# Mutating a nanobody against the PC4 C-terminal domain-containing protein of Eubacteriales

Target, the transcriptional coactivator p15 (PC4) C-terminal domain-containing protein: MADIKFLITQELGVLGEGSKGWQKEINLISWNDRKAKLDIRDWGPEHERMGKGVTLSKAEAKELKHLLQDLDLDAMDIG

Starting nanobody, numbered sequentially along the chain: QVQLQESGGGLVQAGGSLRVSCAASGRTFDTAIYAWFRQAPGKEREFLAAMIFDEFTNYGDSVRGRFTISRDYAKNSVDLQLDGLRPEDTAVYYCAADPYVPTSGAVDDFAYWGQGTQVTVSS

In silico complex, binder last:
């Protein structure tokens, strides 16, 4: 089975902690030597495993930032 | 809890084609990898193809150029197109899936497996 090449070019932060040392992280990641993109996904301890996540282009990340800034999260019925 | 069901197997003459399909149900949103394997009687299970993060594809050497993995979101299935079939392709074809992938090495143990579909290629 072929390997996926990735490189975390910048660690941006932890969005939340899960069980057994898993964390939801936001990072810049280069996939297969391509230019890095913003990436949100679950990571196992020591980054030895990873889950499925989302990758955002620069344009998508800018729009997400804009949309999130307009939300009143404390008023929203979310968990 | 992912459930996988293969279909599309059957009998085909050498040189022919088949499409096998892996229908996925249950909690499939966060499945990181789908893979196809095959196993002939008395042989070890052989890796054929994988789709990782619904995007990256890879193939085993024995089938590269003949088999094509694809994703069908409408049917929530992962399909394997089998072209240029030979008698040595005769096997039970299995679909497998896992919510995680290792950052190095191959996935060698999958959380979910289908029951398999028989492909038989006659001379």
């Amino acid at each position: 089975m072929a390997d996926i090449k990735f490189l975390i070019t910048q660690e941006l932060g932890v969005l939340g902690e899960g069980s057994k040392g898993w964390q939801k992280e936001i990072n810049l990641i280069s996939w297969n030597d391509r230019k890095a993109k913003l990436d949100i996904r679950d990571w196992g301890p020591e980054h030895e495993r990873m889950g499925k996540g989302v990758t955002l282009s620069k344009a998508e990340a800018k729009e997400l930032k804009h949309l999130l800034q307009d939300l009143d999260l404390d008023a929203m019925d979310i968990g | 809890q992912v459930q996988l069901q293969e279909s599309g197997g059957g009998l085909v003459q050498a040189g022919g084609s088949l499409r096998v399909s892996c229908a996925a149900s249950g909690r499939t949103f966060d499945t990181a990898i789908y893979a196809w394997f095959r196993q002939a009687p008395g042989k070890e299970r052989e890796f054929l193809a994988a789709m990782i993060f619904d995007e990256f594809t890879n193939y085993g050497d024995s089938v590269r150029g003949r088999f094509t993995i694809s994703r069908d979101y409408a049917k929530n299935s992962v399909d394997l197109q089998l072209d240029g079939l030979r008698p040595e392709d005769t096997a039970v074809y299995y679909c497998a899936a896992d919510p995680y992938v290792p950052t190095s090495g191959a996935v060698d143990d999958f959380a979910y497996w289908g029951q398999g579909t028989q492909v038989t290629v006659s001379s």

All structures here are computer models, and the effects on binding are predicted from them rather than measured.

## Phe53 to Val and Pro102 to Phe

Together, these mutations are predicted to diminish binding sharply. In the parent sequence, Phe53 of CDR2 rests against the target's Ile4, Trp31, Arg41, Met50 and Lys52, while Pro102 of CDR3 only grazes Glu48 and Arg49. Valine probably cannot fill the ring's space, but the mutant has no reliable bound structure, and either mutation could be responsible.

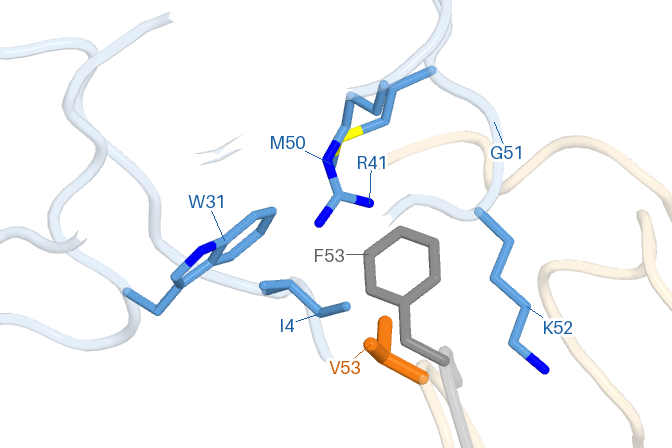
Phe53 to Val, overlaid on the parent's pose near target Ile4, Trp31, Arg41, Met50 and Lys52, with the old side chain gray, the new one orange and target residues blue. Only one of the repeated predictions is pictured each time, with dashes for its possible hydrogen bonds; some don't hold up in repeat predictions, and the text doesn't count them.

## Thr31 to Ile, Phe53 to Met, Asn58 to Tyr and Tyr100 to Arg

This mutant is computed to be highly unfavorable, and the model cannot place it with confidence. In the parent, Thr31 of CDR1 brushes the target's Lys52, Asn58 of CDR2 meets Ala2, and Tyr100 of CDR3 lies against Trp22, Met50 and Gly51. Replacing both Phe53 and Tyr100 with flexible chains may sacrifice the broad surfaces that suit the target's hydrophobic residues.

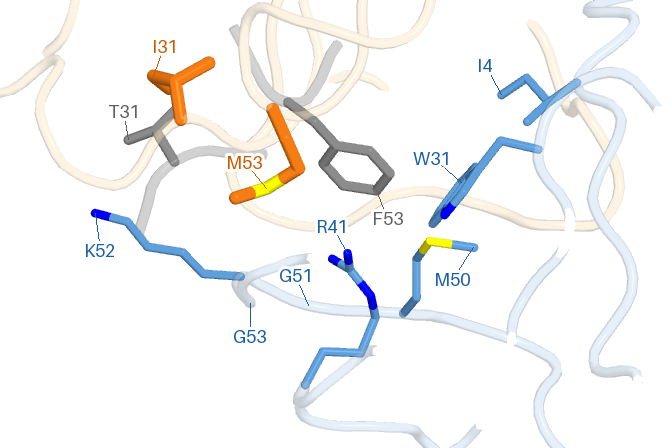
Phe53 to Met and Thr31 to Ile, with target Ile4, Trp31, Arg41, Met50 and Lys52.

## Asp54 to Pro, Asn58 to Ser, Pro102 to Val and Phe110 to Tyr

Predicted binding falls steeply, and no dependable pose emerges. The parent's Asp54, in CDR2, forms a salt bridge with target Lys52, and Phe110, in CDR3, touches Met1. Proline removes the charge and restricts the backbone, a plausible cause of the loss, though the other mutations may contribute.

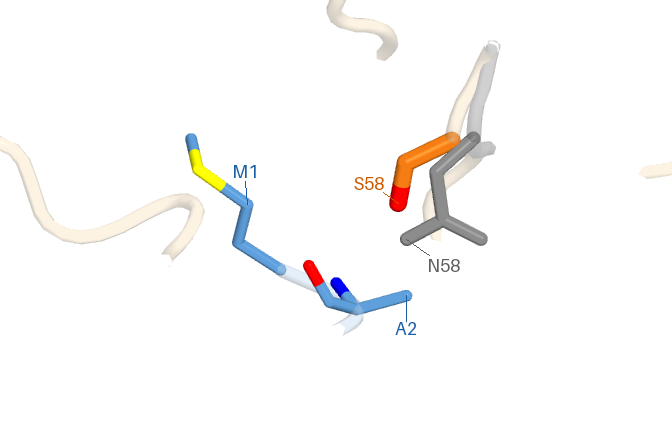
Asn58 to Ser, overlaid on the parent's pose beside target Met1 and Ala2.

## Pro102 to Ser

This single mutation is predicted to boost binding. Serine, like proline, makes only glancing contact with the target's Glu48 and Arg49, so the contacts do not explain the gain. One possibility is that a freer backbone helps the nanobody's neighboring Val101 and Thr103, which form backbone hydrogen bonds with target Met50 and Glu48, respectively. The mutant becomes the parent sequence.

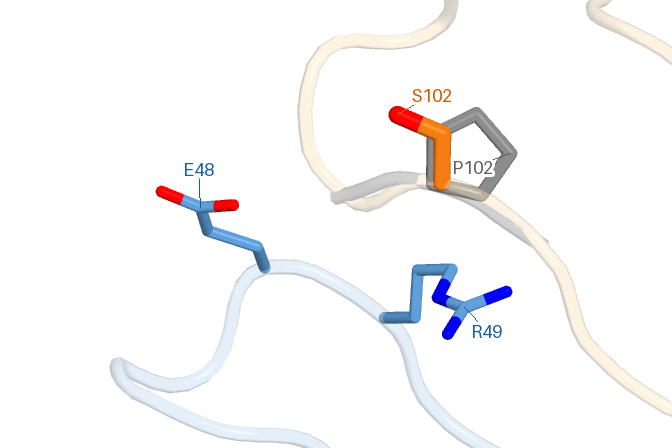
Pro102 to Ser beside target Glu48 and Arg49.

## Phe53 to Thr and Tyr100 to Ile

The pair is computed to be strongly unfavorable, leaving the binding pose uncertain. Both mutations exchange a ring for a shorter, branched side chain. These probably cannot reach across the target surfaces around Trp31 and Trp22 that Phe53 and Tyr100 cover.

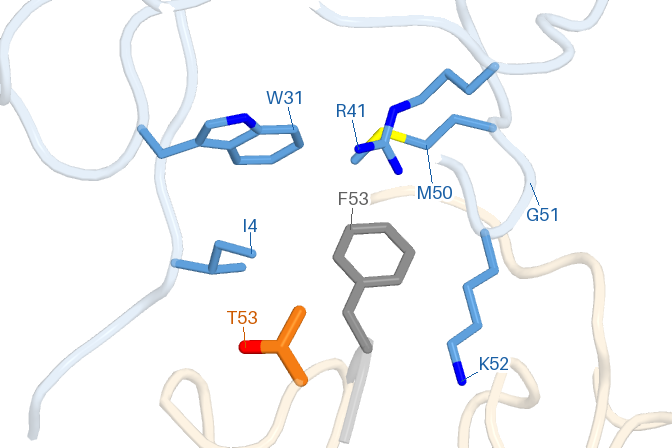
Phe53 to Thr, overlaid on the parent's pose among target Ile4, Trp31, Arg41, Met50 and Lys52.

## Asn58 to Ser and Ala106 to Val

These mutations are predicted to leave binding essentially unchanged. Asn58 only skims the target's Met1 and Asp3 in the current parent, whereas Ser58 hydrogen-bonds to the backbone of Met1 and Ala2. Position 106, in CDR3, makes no lasting contact with either side chain. New hydrogen bonds need not bring a net gain, perhaps because they replace bonds to water. The parent sequence is retained.

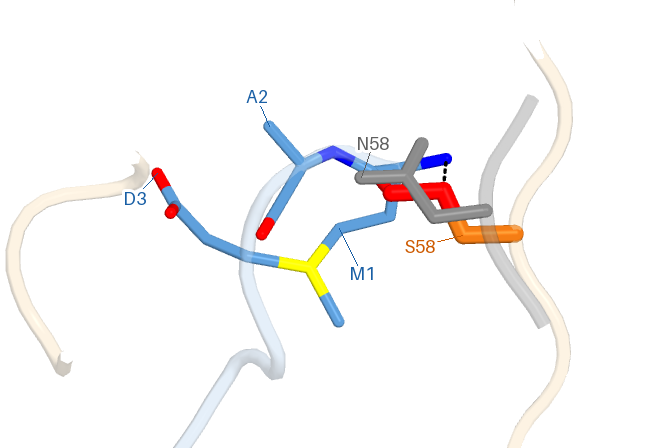
Asn58 to Ser beside target Met1, Ala2 and Asp3.

## Phe56 to Thr and Tyr100 to Ile

A large loss of binding is predicted, with no trustworthy model of the complex. The parent's Phe56, in CDR2, leans on target Ile4, and threonine offers much less nonpolar surface. Tyr100 also gives up its ring beside target Trp22, so the two effects cannot be separated.

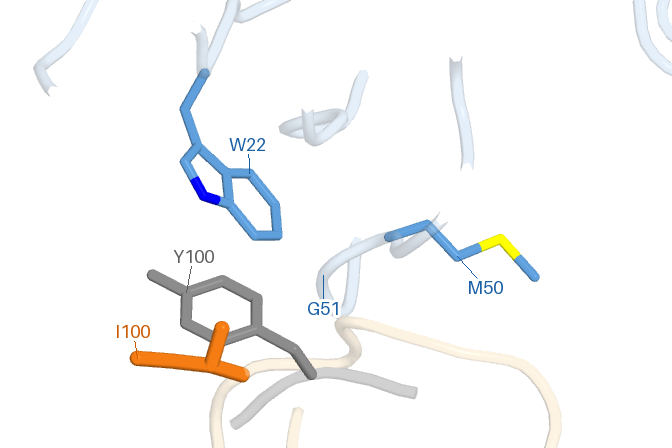
Tyr100 to Ile, overlaid on the parent's pose near target Trp22, Met50 and Gly51.

## Phe53 to Tyr, Phe56 to Ala, Asn58 to Arg and Val101 to Ile

This combination is predicted to diminish binding greatly and yields no convincing pose. The mutations at 53 and 101 are conservative, but add bulk where the parent already meets target Met50. Alanine strips away the ring facing Ile4, and arginine puts a long, charged chain near the target's N-terminus. With so much altered, the result does not show whether tyrosine alone would fit at 53.

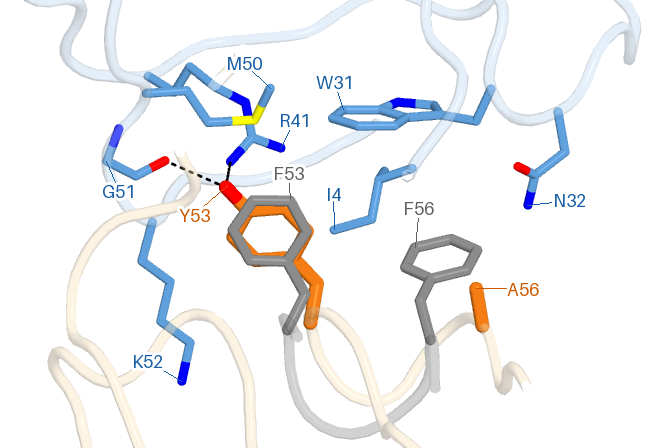
Phe53 to Tyr and Phe56 to Ala, with target Ile4, Trp31, Asn32, Arg41, Met50 and Lys52.

## Thr103 to Ile

Isoleucine at this CDR3 position is computed to be unfavorable. Thr103 sits against the target's Phe6, Glu48, Arg49 and Met50, and its side chain hydrogen-bonds to the backbone of His47 and Glu48. Isoleucine keeps most of the packing and the main-chain bond to Glu48, but lacks the hydroxyl.

Elsewhere, the nanobody's Phe53 loses contact with target Arg41, and Val101 no longer nestles against Met50. New contacts, from Ile33 to target Met1 and a salt bridge from Glu55 to target Arg34, do not compensate. The site appears to prefer a small side chain that can both pack and donate a hydrogen bond.

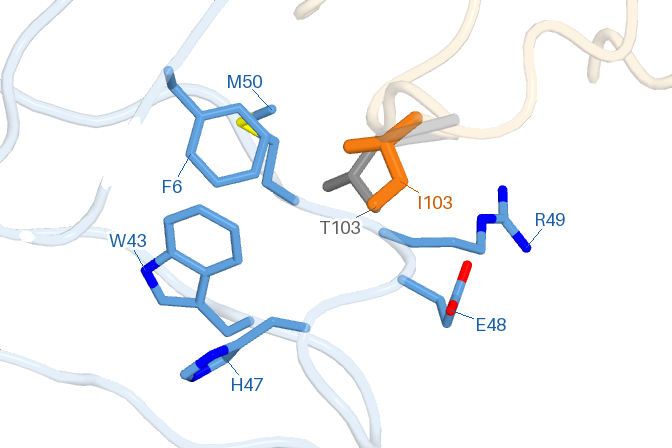
Thr103 to Ile among target Phe6, Trp43, His47, Glu48, Arg49 and Met50.

## Asp30 to Glu and Ser102 to Asp

These mutations are predicted to diminish binding. Before and after, position 30 of CDR1 just reaches target Lys52, and position 102 just reaches Glu48 and Arg49. The contacts offer no explanation, although a new negative charge near the target's Glu48 could be costly.

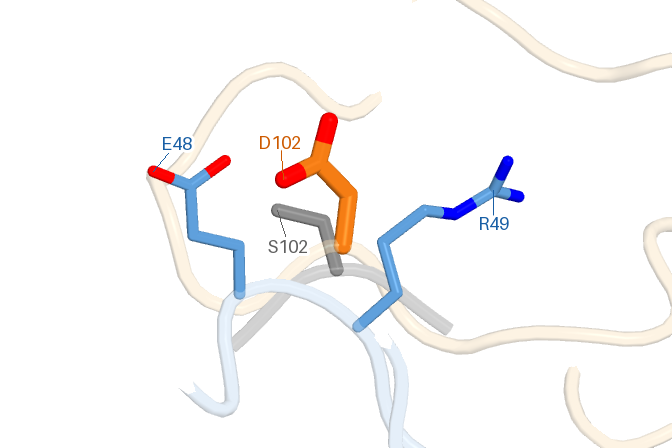
Ser102 to Asp beside target Glu48 and Arg49.

## Ile52 to Gln, Phe53 to His, Phe56 to Met and Tyr100 to Gln

The computed effect is severely unfavorable, and the mutant has no well-defined pose. In the parent, Ile52, Phe53 and Phe56 of CDR2 all gather around target Ile4. Making this cluster more polar, while also removing the Tyr100 ring, probably undermines the hydrophobic core of the interface.

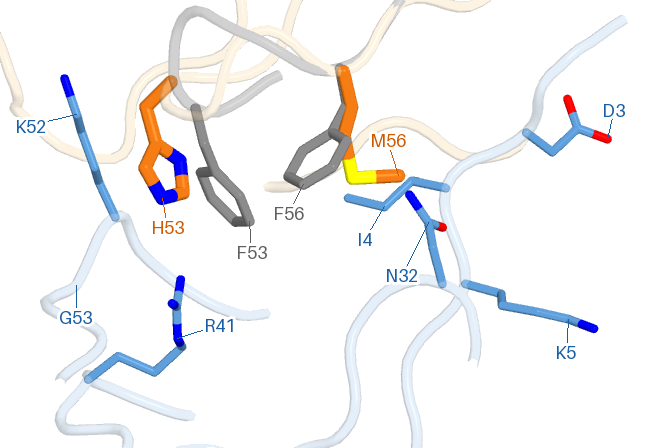
Phe53 to His and Phe56 to Met, overlaid on the parent's pose near target Asp3, Ile4, Asn32, Arg41 and Lys52.

## Glu55 to Arg, Asn58 to Ser, Val101 to Tyr and Val107 to Ser

This set is predicted to boost binding. Tyr101 keeps valine's packing and backbone hydrogen bond with target Met50, and also reaches Ile4, contacting its side chain and hydrogen-bonding to its backbone. In CDR2, Arg55 hydrogen-bonds to target Thr55, where glutamate had no stable partner, and Ser58 settles against Ala2. Ser107 in CDR3, previously out of steady contact, grazes Met1.

In exchange, the nanobody's Tyr100 loses contact with target Met50 and Gly51, and Thr103 with Met50. The longer reach of Tyr101 is an attractive explanation for the gain, but no mutant isolates it. All four mutations pass into the parent sequence.

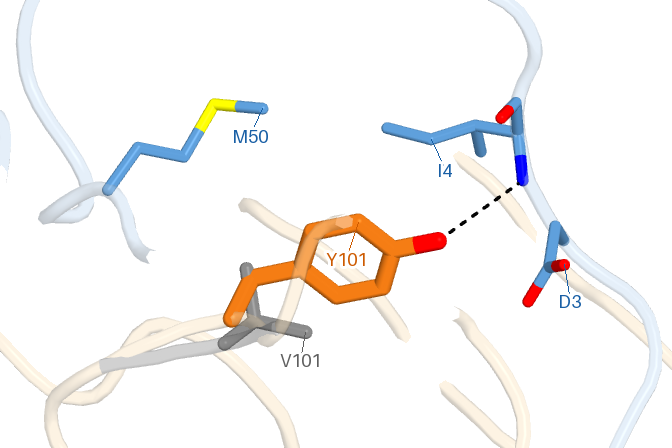
Val101 to Tyr with target Asp3, Ile4 and Met50.

## Ala106 to Val and Phe110 to Ala

The two mutations are computed to be favorable. Ala106 only brushes target Met1, whereas Val106 lies against Asp3 and hydrogen-bonds to it through its own backbone. Position 110 has no persistent contact before or after.

Other nanobody residues also converge on target Asp3: Ile52 touches it, Ser58 hydrogen-bonds to it, and Tyr101 bonds to its backbone. Meanwhile, framework Phe47 leaves target Met1, Ser58 leaves Ala2, and Thr103 loses its bond to His47. Val106 made no steady contact in the earlier mutant, so its new role may depend on Ala110 or on the mutations adopted since. This mutant becomes the parent sequence.

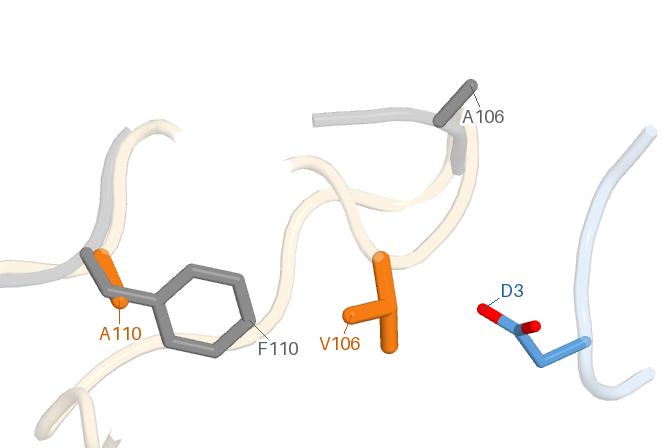
Ala106 to Val and Phe110 to Ala, with the previous binder overlaid on the new pose and target Asp3 drawn.

## Phe29 to Ser, Ser58 to Asn, Tyr101 to Val and Ala110 to Leu

Predicted binding diminishes with these mutations. Val101 retains its hold on target Met50 but no longer reaches Asp3 or Ile4, and Asn58 rests on Ala2 instead of bonding to Asp3. In CDR1, Ser29 lacks the backbone hydrogen bond that Phe29 makes to target Lys52. Leu110 stays clear of the target.

The nanobody's Ile52 and Val106 also lose interactions with Asp3, and Arg55 its bond to target Thr55. Asp98 gains a salt bridge to target Arg49, and Tyr100 gains contact with Arg49 and Met50, but these apparently cannot offset the losses.

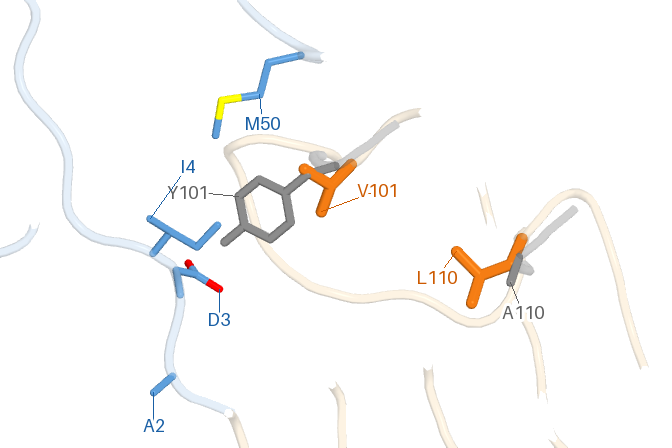
Tyr101 to Val and Ala110 to Leu, with target Ala2, Asp3, Ile4 and Met50.

## Phe56 to Ser

On its own, this mutation is predicted to diminish binding drastically. Phe56 covers the target's Ile4 and Trp31, whereas serine scarcely reaches Ile4. The effect spreads: the nanobody's Ala32 loses contact with target Lys52, Phe53 with Arg41, and Tyr101 loses its bond to the Asp3 backbone. The ring therefore seems both to bury hydrophobic surface and to steady the wider interface, consistent with the losses in the mutants carrying threonine, alanine or methionine here.

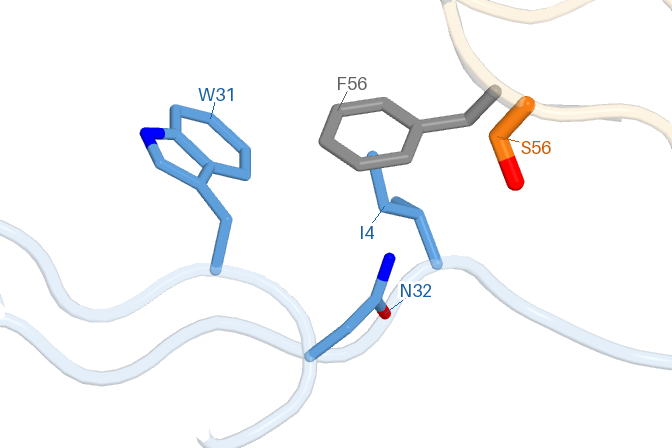
Phe56 to Ser beside target Ile4, Trp31 and Asn32.

## Phe29 to Asp, Tyr101 to Val, Ser102 to Asp and Ser104 to Lys

This mutant is computed to be very unfavorable. Asp29 loses the backbone bond to target Lys52, and Val101 keeps only its backbone bond to Met50. Asp102 and Lys104 of CDR3 remain peripheral, near the target's Glu48 and Met1, respectively.

The nanobody's Ile52, Ser58 and Val106 again lose interactions with target Asp3, while Ser58 meets Ala2, and Tyr100 and Thr103 regain Met50. Both mutants that restore Val101 disrupt the Asp3 network, suggesting that tyrosine helps organize it, although both also alter Phe29.

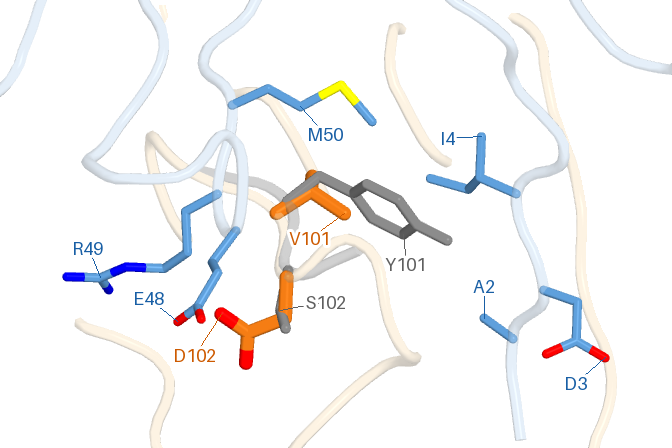
Tyr101 to Val and Ser102 to Asp, with target Asp3, Ile4, Glu48, Arg49 and Met50.

## The resulting nanobody

The best design carries Glu55 to Arg, Asn58 to Ser, Val101 to Tyr, Pro102 to Ser, Ala106 to Val, Val107 to Ser and Phe110 to Ala. It is predicted to bind far better than the starting nanobody, with a confidently modeled interface.

Its sequence is: QVQLQESGGGLVQAGGSLRVSCAASGRTFDTAIYAWFRQAPGKEREFLAAMIFDRFTSYGDSVRGRFTISRDYAKNSVDLQLDGLRPEDTAVYYCAADPYYSTSGVSDDAAYWGQGTQVTVSS

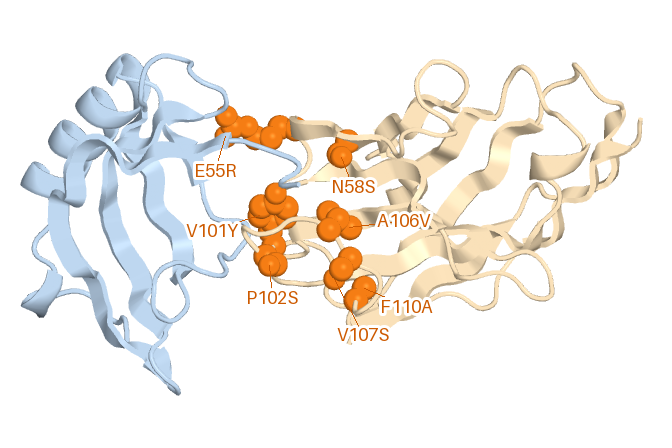
The whole final complex, with the target pale blue, the nanobody pale orange and the mutated side chains as orange spheres.

## What the predictions favor against this target

The predictions favor aromatic cover for the target's Ile4, Trp31 and Met50, supplied by Phe53 and Phe56 with help from Ile52, and for Trp22, supplied by Tyr100. The evidence is most direct for Phe56, since the others change only in combination.

Around this core, they favor well-placed hydrogen bonds. Tyr101 spans the target from Met50 to Asp3, where a small polar Ser58 and a compact Val106 join it. Thr103 offers a hydroxyl to the backbone at target Glu48, and serine is preferred to proline at 102. Asp54 and the Phe29 backbone engage target Lys52. Arg55 bonds to target Thr55 despite the nearby like charge of Arg41, though neither contribution is tested alone.

The predictions argue against shrinking the core rings or making them polar, against trading the Thr103 hydroxyl for hydrophobic bulk, and, less certainly, against aspartate at 102 or a return to valine at 101.